# Mutating a minibinder against a Penicillium cyanovirin-N domain protein

The target is a cyanovirin-N domain-containing protein from Penicillium, possibly a single domain of it. The site combines an exposed methionine-glycine loop, neighbouring strands with aromatic and charged side chains, and a second, polar loop.

Target sequence: MPRDKYSSLEHGKMGFHKSSMGIRLKDQHILTAYCKRPSGEAVYSELDLNNFLGTRKGDFAWGNRDFMKQARNIDFKLEGPENEPVLHADLDDGEGHMKQRQVNLGSCIMNEDGNLSFMQCF

Starting 70-residue minibinder: NKIYTLEEVKQILREKFEKWAKEGRLLEDEELVDMLDKMTESLSPEGRAEIFAMAIDLYSKLAEKLRAAQ

Backbone model:
Amino acid sequence: MPRDKYSSLEHGKMGFHKSSMGIRLKDQHILTAYCKRPSGEAVYSELDLNNFLGTRKGDFAWGNRDFMKQARNIDFKLEGPENEPVLHADLDDGEGHMKQRQVNLGSCIMNEDGNLSFMQCF
Amino acid sequence: NKIYTLEEVKQILREKFEKWAKEGRLLEDEELVDMLDKMTESLSPEGRAEIFAMAIDLYSKLAEKLRAAQ
Repeated sequence: MPRDKYSSLEHGKMGFHKSSMGIRLKDQHILTAYCKRPSGEAVYSELDLNNFLGTRKGDFAWGNRDFMKQARNIDFKLEGPENEPVLHADLDDGEGHMKQRQVNLGSCIMNEDGNLSFMQCF
Repeated sequence: NKIYTLEEVKQILREKFEKWAKEGRLLEDEELVDMLDKMTESLSPEGRAEIFAMAIDLYSKLAEKLRAAQ
């Protein structure tokens, strides 16, 4: 029962999480899920976050690479009332300080016809 | 061991989600995926894909219903 008076329907269609199931982080850097196609079936998909997620000045940075090289204590959870796919890690700020950071993977990863894909979100 | 037709799996899935809705309960994502794997193991790949898509829709609707009832 969609409610178009708010943008949650548009966010749901832009983000992969509401059209997907079994959302997991394999080997700390590979996002996996069963993703629904508009044609009415769901397919298994994997996406290596290291190819488009990195760090910059101690924070996650989309469009960069190899976030794992600067990350420790990597953890992934579905959080909040919308089951948002949030990646957590401690990131090196370049001055020897580790900071707890997080990024919502749904902000720049979409379900394109059953395939997880990085979409420029900036 | 038991072999299900696609329509039988659909009916079982509808009944499970109706039961969980009455209980105010939402199965953990991992448990649901495991259950779906078992229920669909005798189906064609196309049938399995259809069931997973149906489950995604049912899960989303139930999650929204439970959230609205808080």

Initially, binder helix 2 lies against the target's Met21 to Arg24, while helix 3 reaches its Met21, Tyr34, Lys36 and Pro81 to Asn83. All structures and effects come from computation, and none is measured experimentally. Each round mutates the working design, the best so far, and is judged against it.

## The target's Tyr34 strand and Met21 loop

Round 1 pairs p.Arg48Met with p.Ala49Val in helix 3. Binder Arg48 hydrogen-bonds to target Tyr34, while Ala49 touches target Glu41 and shares a backbone hydrogen bond with target Ala42. The variant is predicted to bind much more weakly and is dropped. The model cannot place it reliably, so contacts offer no explanation.

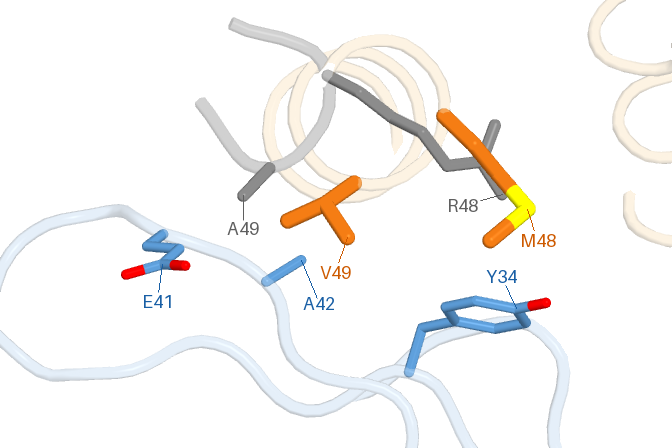
Binder mutations p.Arg48Met and p.Ala49Val, with old side chains gray and new ones orange, beside target Tyr34, Glu41 and Ala42 in blue. In every panel, a dashed line is a polar contact in that particular model; the text goes by what most predictions agree on, which may be fewer bonds.

Round 2 combines p.Asp29Phe in helix 2 with p.Glu50Tyr in helix 3. Binder Asp29 hydrogen-bonds to the target backbone at Gly22 and Ile23, and Glu50 grazes target Gly40 and Glu41. By the model, this pair is far less likely to bind, so the starting design stays. No dependable binding geometry emerges, and neither mutation can be singled out.

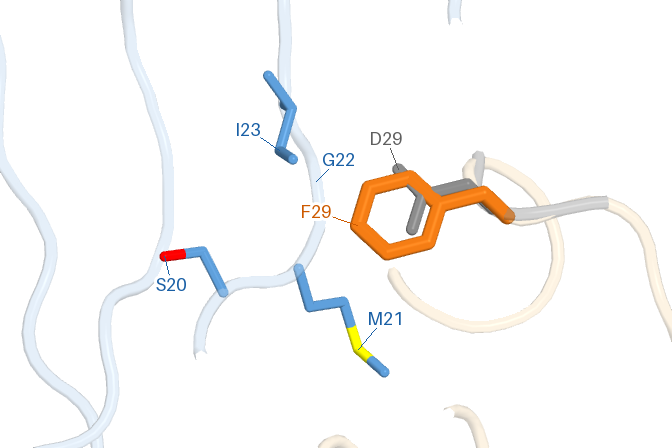
The p.Asp29Phe mutation, overlaid on the earlier design's pose, near target Ser20 to Ile23.

Round 3 introduces p.Val33Ser in helix 2, where valine rests against target Met21 and Gly22. The variant is predicted to bind better and becomes the working design. Ser33 hydrogen-bonds to the backbone of target Gly22, suggesting that this exposed backbone suits a small polar partner. Elsewhere, binder Asp37 gains a salt bridge to target Arg24, while Asp29 loses its bond to target Gly22 and Ala49 its contacts with target Glu41 and Ala42.

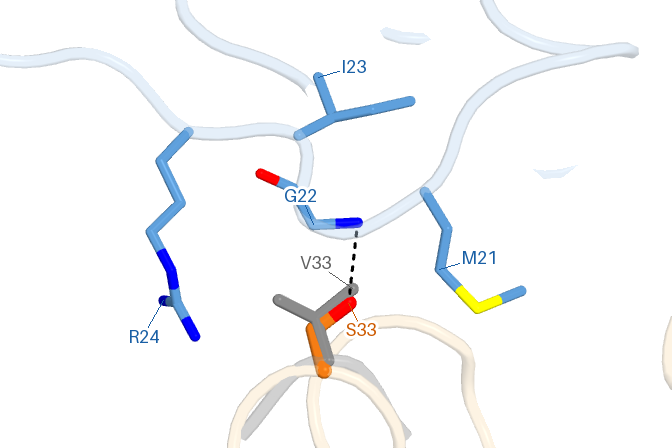
The p.Val33Ser mutation, with the old binder overlaid on the new pose, beside target Met21 to Arg24.

Round 4 tests p.Leu36Phe one turn along helix 2, where leucine only brushes target Met21. Predicted binding is much worse, and leucine stays. Phenylalanine makes fuller contact with that methionine, but binder Ser33 loses its hydrogen bond to target Gly22. The bulky ring may push the helix away from the loop.

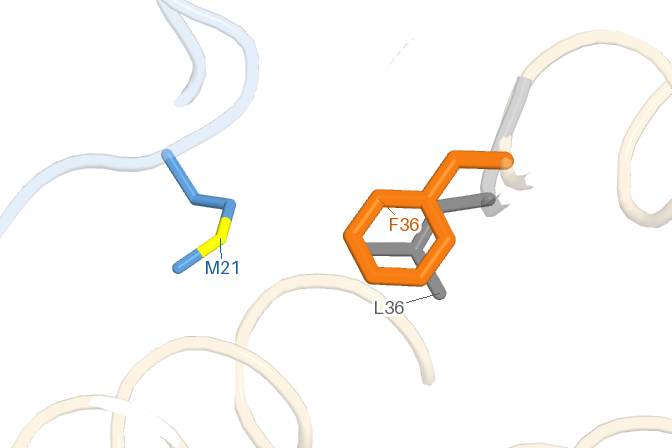
The p.Leu36Phe mutation next to target Met21.

## Around the target's Asn83, Lys36 and Tyr34

Round 5 makes p.Asp29Ser, replacing an aspartate that now lies against target Leu78 and Asn83. This design is predicted to bind more tightly and is carried forward. Serine keeps only the Asn83 contact, so the benefit may come from removing a charge beside the target's hydrophobic Leu78.

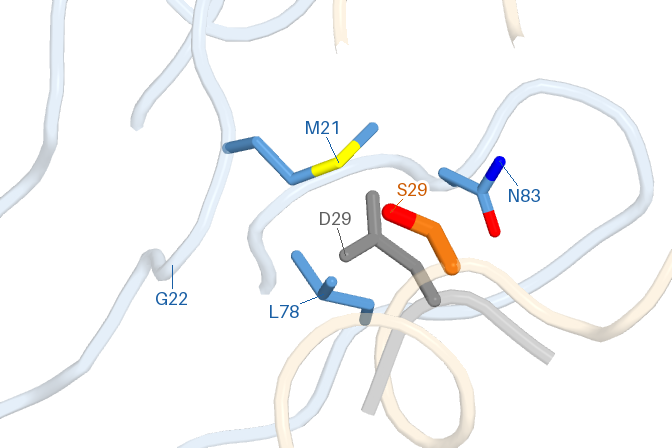
The p.Asp29Ser mutation among target Met21, Gly22, Leu78 and Asn83.

Round 6 couples the reversal p.Ser29Asp with p.Asp57Glu in helix 3. Binder Ser29 touches target Asn83, and Asp57 forms a salt bridge with target Lys36. The pair is predicted to bind far worse and is discarded. Asp29 returns to target Leu78 and Asn83, and Glu57 preserves the bridge. The previous round suggests that the aspartate contributes to the loss, but the longer acid's share is unknown.

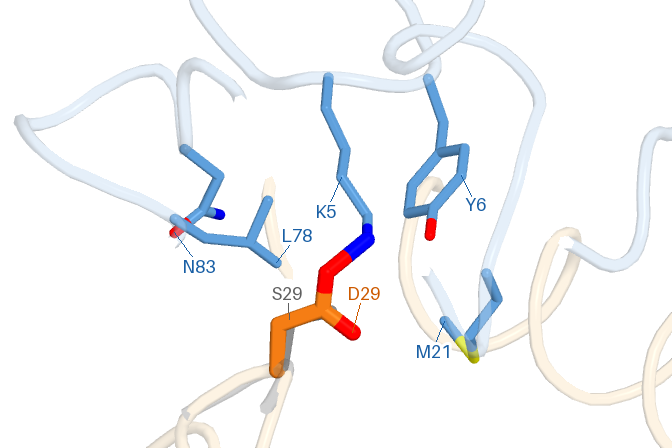
The p.Ser29Asp mutation with target residues including Met21, Leu78 and Asn83.

Round 7 brings p.Phe52Tyr and p.Arg67Lys to helix 3. Binder Phe52 sits against target Met21, Gly22 and Tyr34, while Arg67 pairs with target Glu82. The model finds the variant more likely to bind, and both mutations are kept. Each new residue retains its predecessor's partners, and the backbone of binder Ser33 gains a hydrogen bond to target Arg24. A hydroxyl may suit the ring's partly polar surroundings, though either mutation could be responsible.

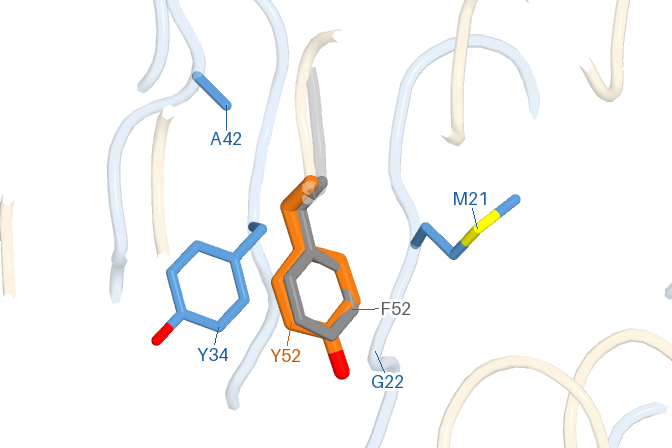
The p.Phe52Tyr mutation beside target Met21, Gly22, Tyr34 and Ala42.

Round 8 tries p.Ser29Gln, at a serine now only just reaching target Leu78 and Asn83. Tighter binding is predicted, so glutamine joins the working design. It lies against target Met21, Leu78 and Asn83, although binder Ser33 loses its backbone bond to target Arg24. A longer, neutral side chain plausibly fills this space without burying a charge.

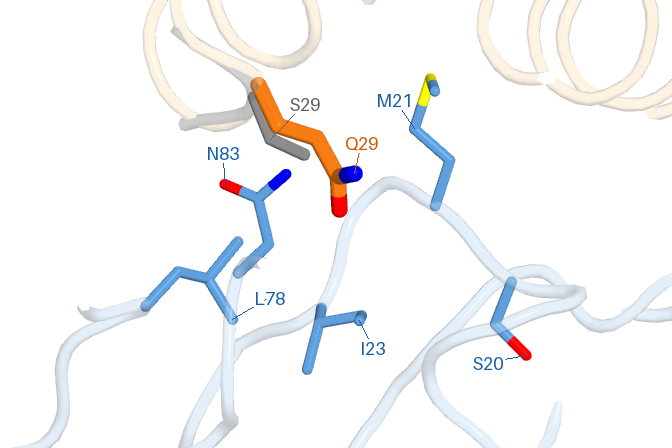
The p.Ser29Gln mutation with target Ser20, Met21, Ile23, Leu78 and Asn83.

## Along helix 2 and across to helix 3

Round 9 applies p.Leu36Ile to the leucine that skims target Met21. Predicted binding is about the same, and leucine is retained. Isoleucine touches the methionine just as lightly, so this position seems to accept a similarly sized aliphatic residue more readily than a ring.

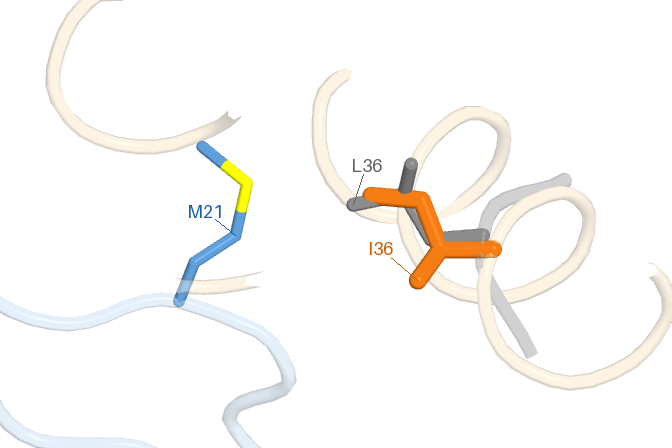
The p.Leu36Ile mutation next to target Met21.

Round 10 joins p.Glu30Leu in helix 2 with p.Arg48Leu. Binder Glu30 contacts target Leu78 and hydrogen-bonds to its backbone, while Arg48 leans on target Tyr34. The variant is predicted to bind much more weakly and is set aside. Leu48 still meets the tyrosine, but Leu30 has no lasting partner. Binder Gln29 also loses target Asn83, and Ala49 loses target Tyr34. Removing the glutamate's anchor may matter, but its effect is not isolated.

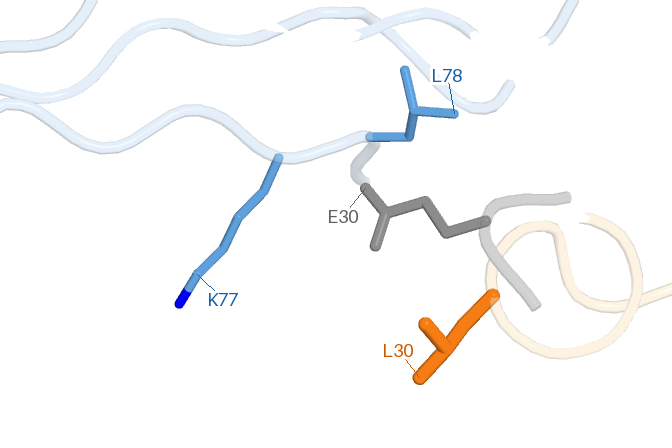
The p.Glu30Leu mutation near target Lys77 and Leu78.

Round 11 examines p.Gln29Tyr, where glutamine touches target Met21, Leu78 and Asn83. By the model, binding becomes far less likely, and glutamine stays. Tyrosine reaches the same residues, but binder Glu30 no longer nestles against target Leu78. The rigid ring probably crowds a space that flexible glutamine can fit.

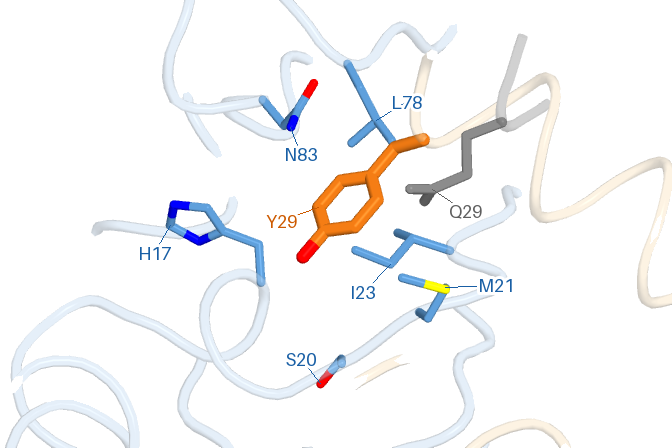
The p.Gln29Tyr mutation among target residues including Met21, Leu78 and Asn83.

Round 12 combines p.Asp37Ser in helix 2 with p.Ile56Glu in helix 3. Binder Asp37 pairs with target Arg24, and Ile56 covers target Ser19, Ser20, Met21 and Lys36. Much worse binding is predicted, so neither is adopted. Ser37 hardly reaches the arginine. Glu56 forms a salt bridge with target Lys36, while binder Asp57 loses its own and Ala53 parts from target Glu41. Both the lost bridges and a charge in a packed position could contribute.

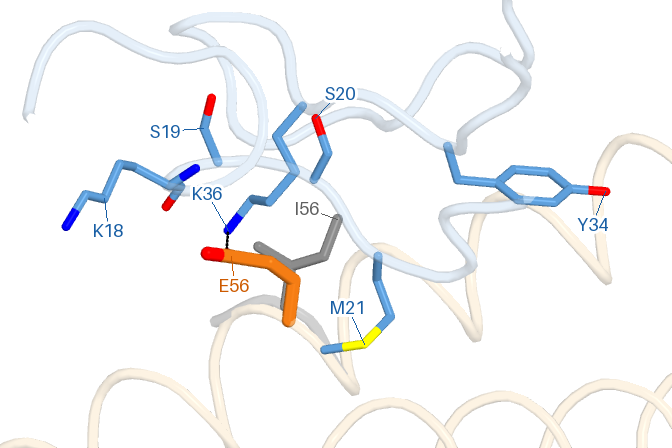
The p.Ile56Glu mutation beside target Lys18 to Met21, Tyr34 and Lys36.

## Helix 3 and the loop before it

Round 13 makes p.Lys61Ala at a helix 3 lysine with no persistent target contact. The variant is predicted to bind about as well and is not kept. Alanine also finds no partner, consistent with a position outside the interface.

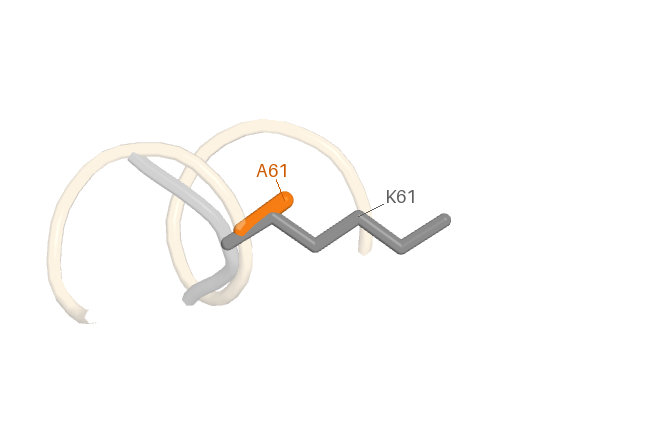
The p.Lys61Ala mutation, with no target residue near enough to draw.

Round 14 tests p.Ala63Lys, at another helix 3 residue without a stable target partner. Predicted binding hardly changes, and alanine remains. Lysine adds a salt bridge to target Glu82 and a hydrogen bond to the backbone of target Pro81. These may only repay the cost of ordering and desolvating it, especially as binder Lys67 already pairs with that glutamate.

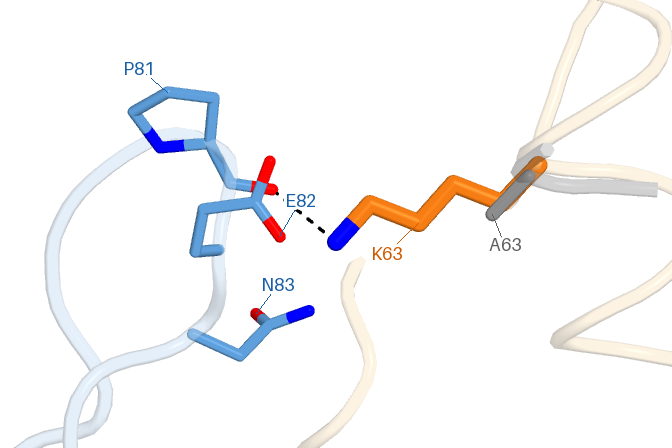
The p.Ala63Lys mutation by target Pro81, Glu82 and Asn83.

Round 15 pairs p.Arg48Met with p.Ile56His. Binder Arg48 rests on target Tyr34, and Ile56 on target Ser19 to Met21 and Lys36. The pair is predicted to bind worse and is dropped. Met48 scarcely touches the tyrosine, while His56 keeps isoleucine's partners and hydrogen-bonds to the backbone of target Lys18. Binder Gln29 and Ser33 gain hydrogen bonds to target Asn83 and Arg24 respectively, but Ala53 loses target Glu41. Poorer packing may outweigh the added bonds, though the two mutations cannot be separated.

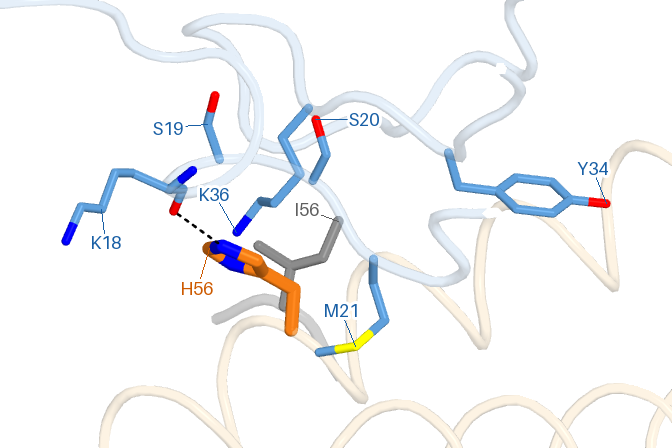
The p.Ile56His mutation beside target Lys18 to Met21, Tyr34 and Lys36.

Round 16 places p.Ser42Asn in the binder loop before helix 3, where serine makes no regular contact with the target. The model finds binding about equally likely, and serine stays. Asparagine does not engage the target either, which probably explains the result.

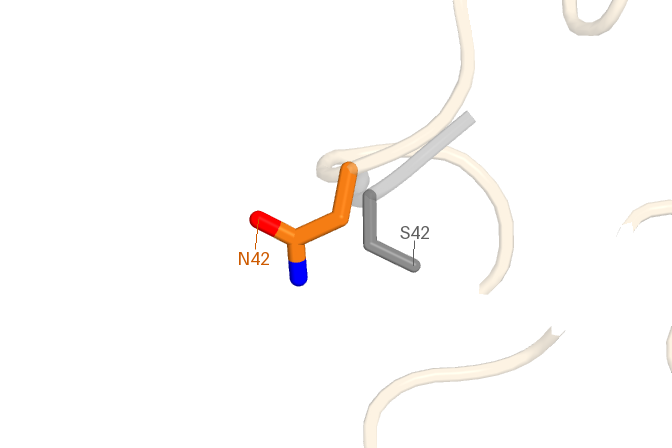
The p.Ser42Asn mutation, with no target residue within drawing range.

## The whole interface

The best design carries p.Asp29Gln, p.Val33Ser, p.Phe52Tyr and p.Arg67Lys. It is predicted to bind far better than the start, and its interface is modelled with confidence.

Final sequence: NKIYTLEEVKQILREKFEKWAKEGRLLEQEELSDMLDKMTESLSPEGRAEIYAMAIDLYSKLAEKLKAAQ

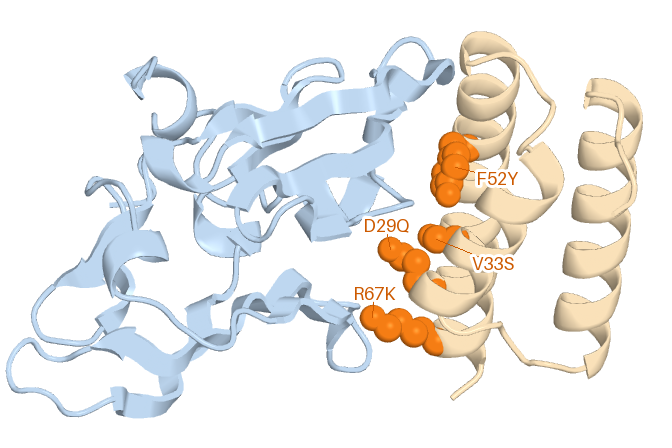
The final complex, with the target pale blue, the binder pale orange and side chains that differ from the start as orange spheres.

The predictions favor surrounding target Met21 with binder Leu32, Tyr52, Ile56 and Tyr59, the last also hydrogen-bonding to target Asn83. They prefer neutral, flexible glutamine at binder position 29 and small, polar serine at 33, facing the target's Gly22 backbone. Complementary charges border this core: binder Asp34 and Asp37 meet target Arg24, Asp57 meets target Lys36, and Lys67 meets target Glu82.

They also favor keeping binder Glu30 against target Leu78, Arg48 and Ala49 against target Tyr34, and a hydrophobic Ile56, although that evidence comes only from paired mutations. By the model, the things to avoid are aromatic rings at binder positions 29 and 36, aspartate at 29, and new contacts that displace existing ones.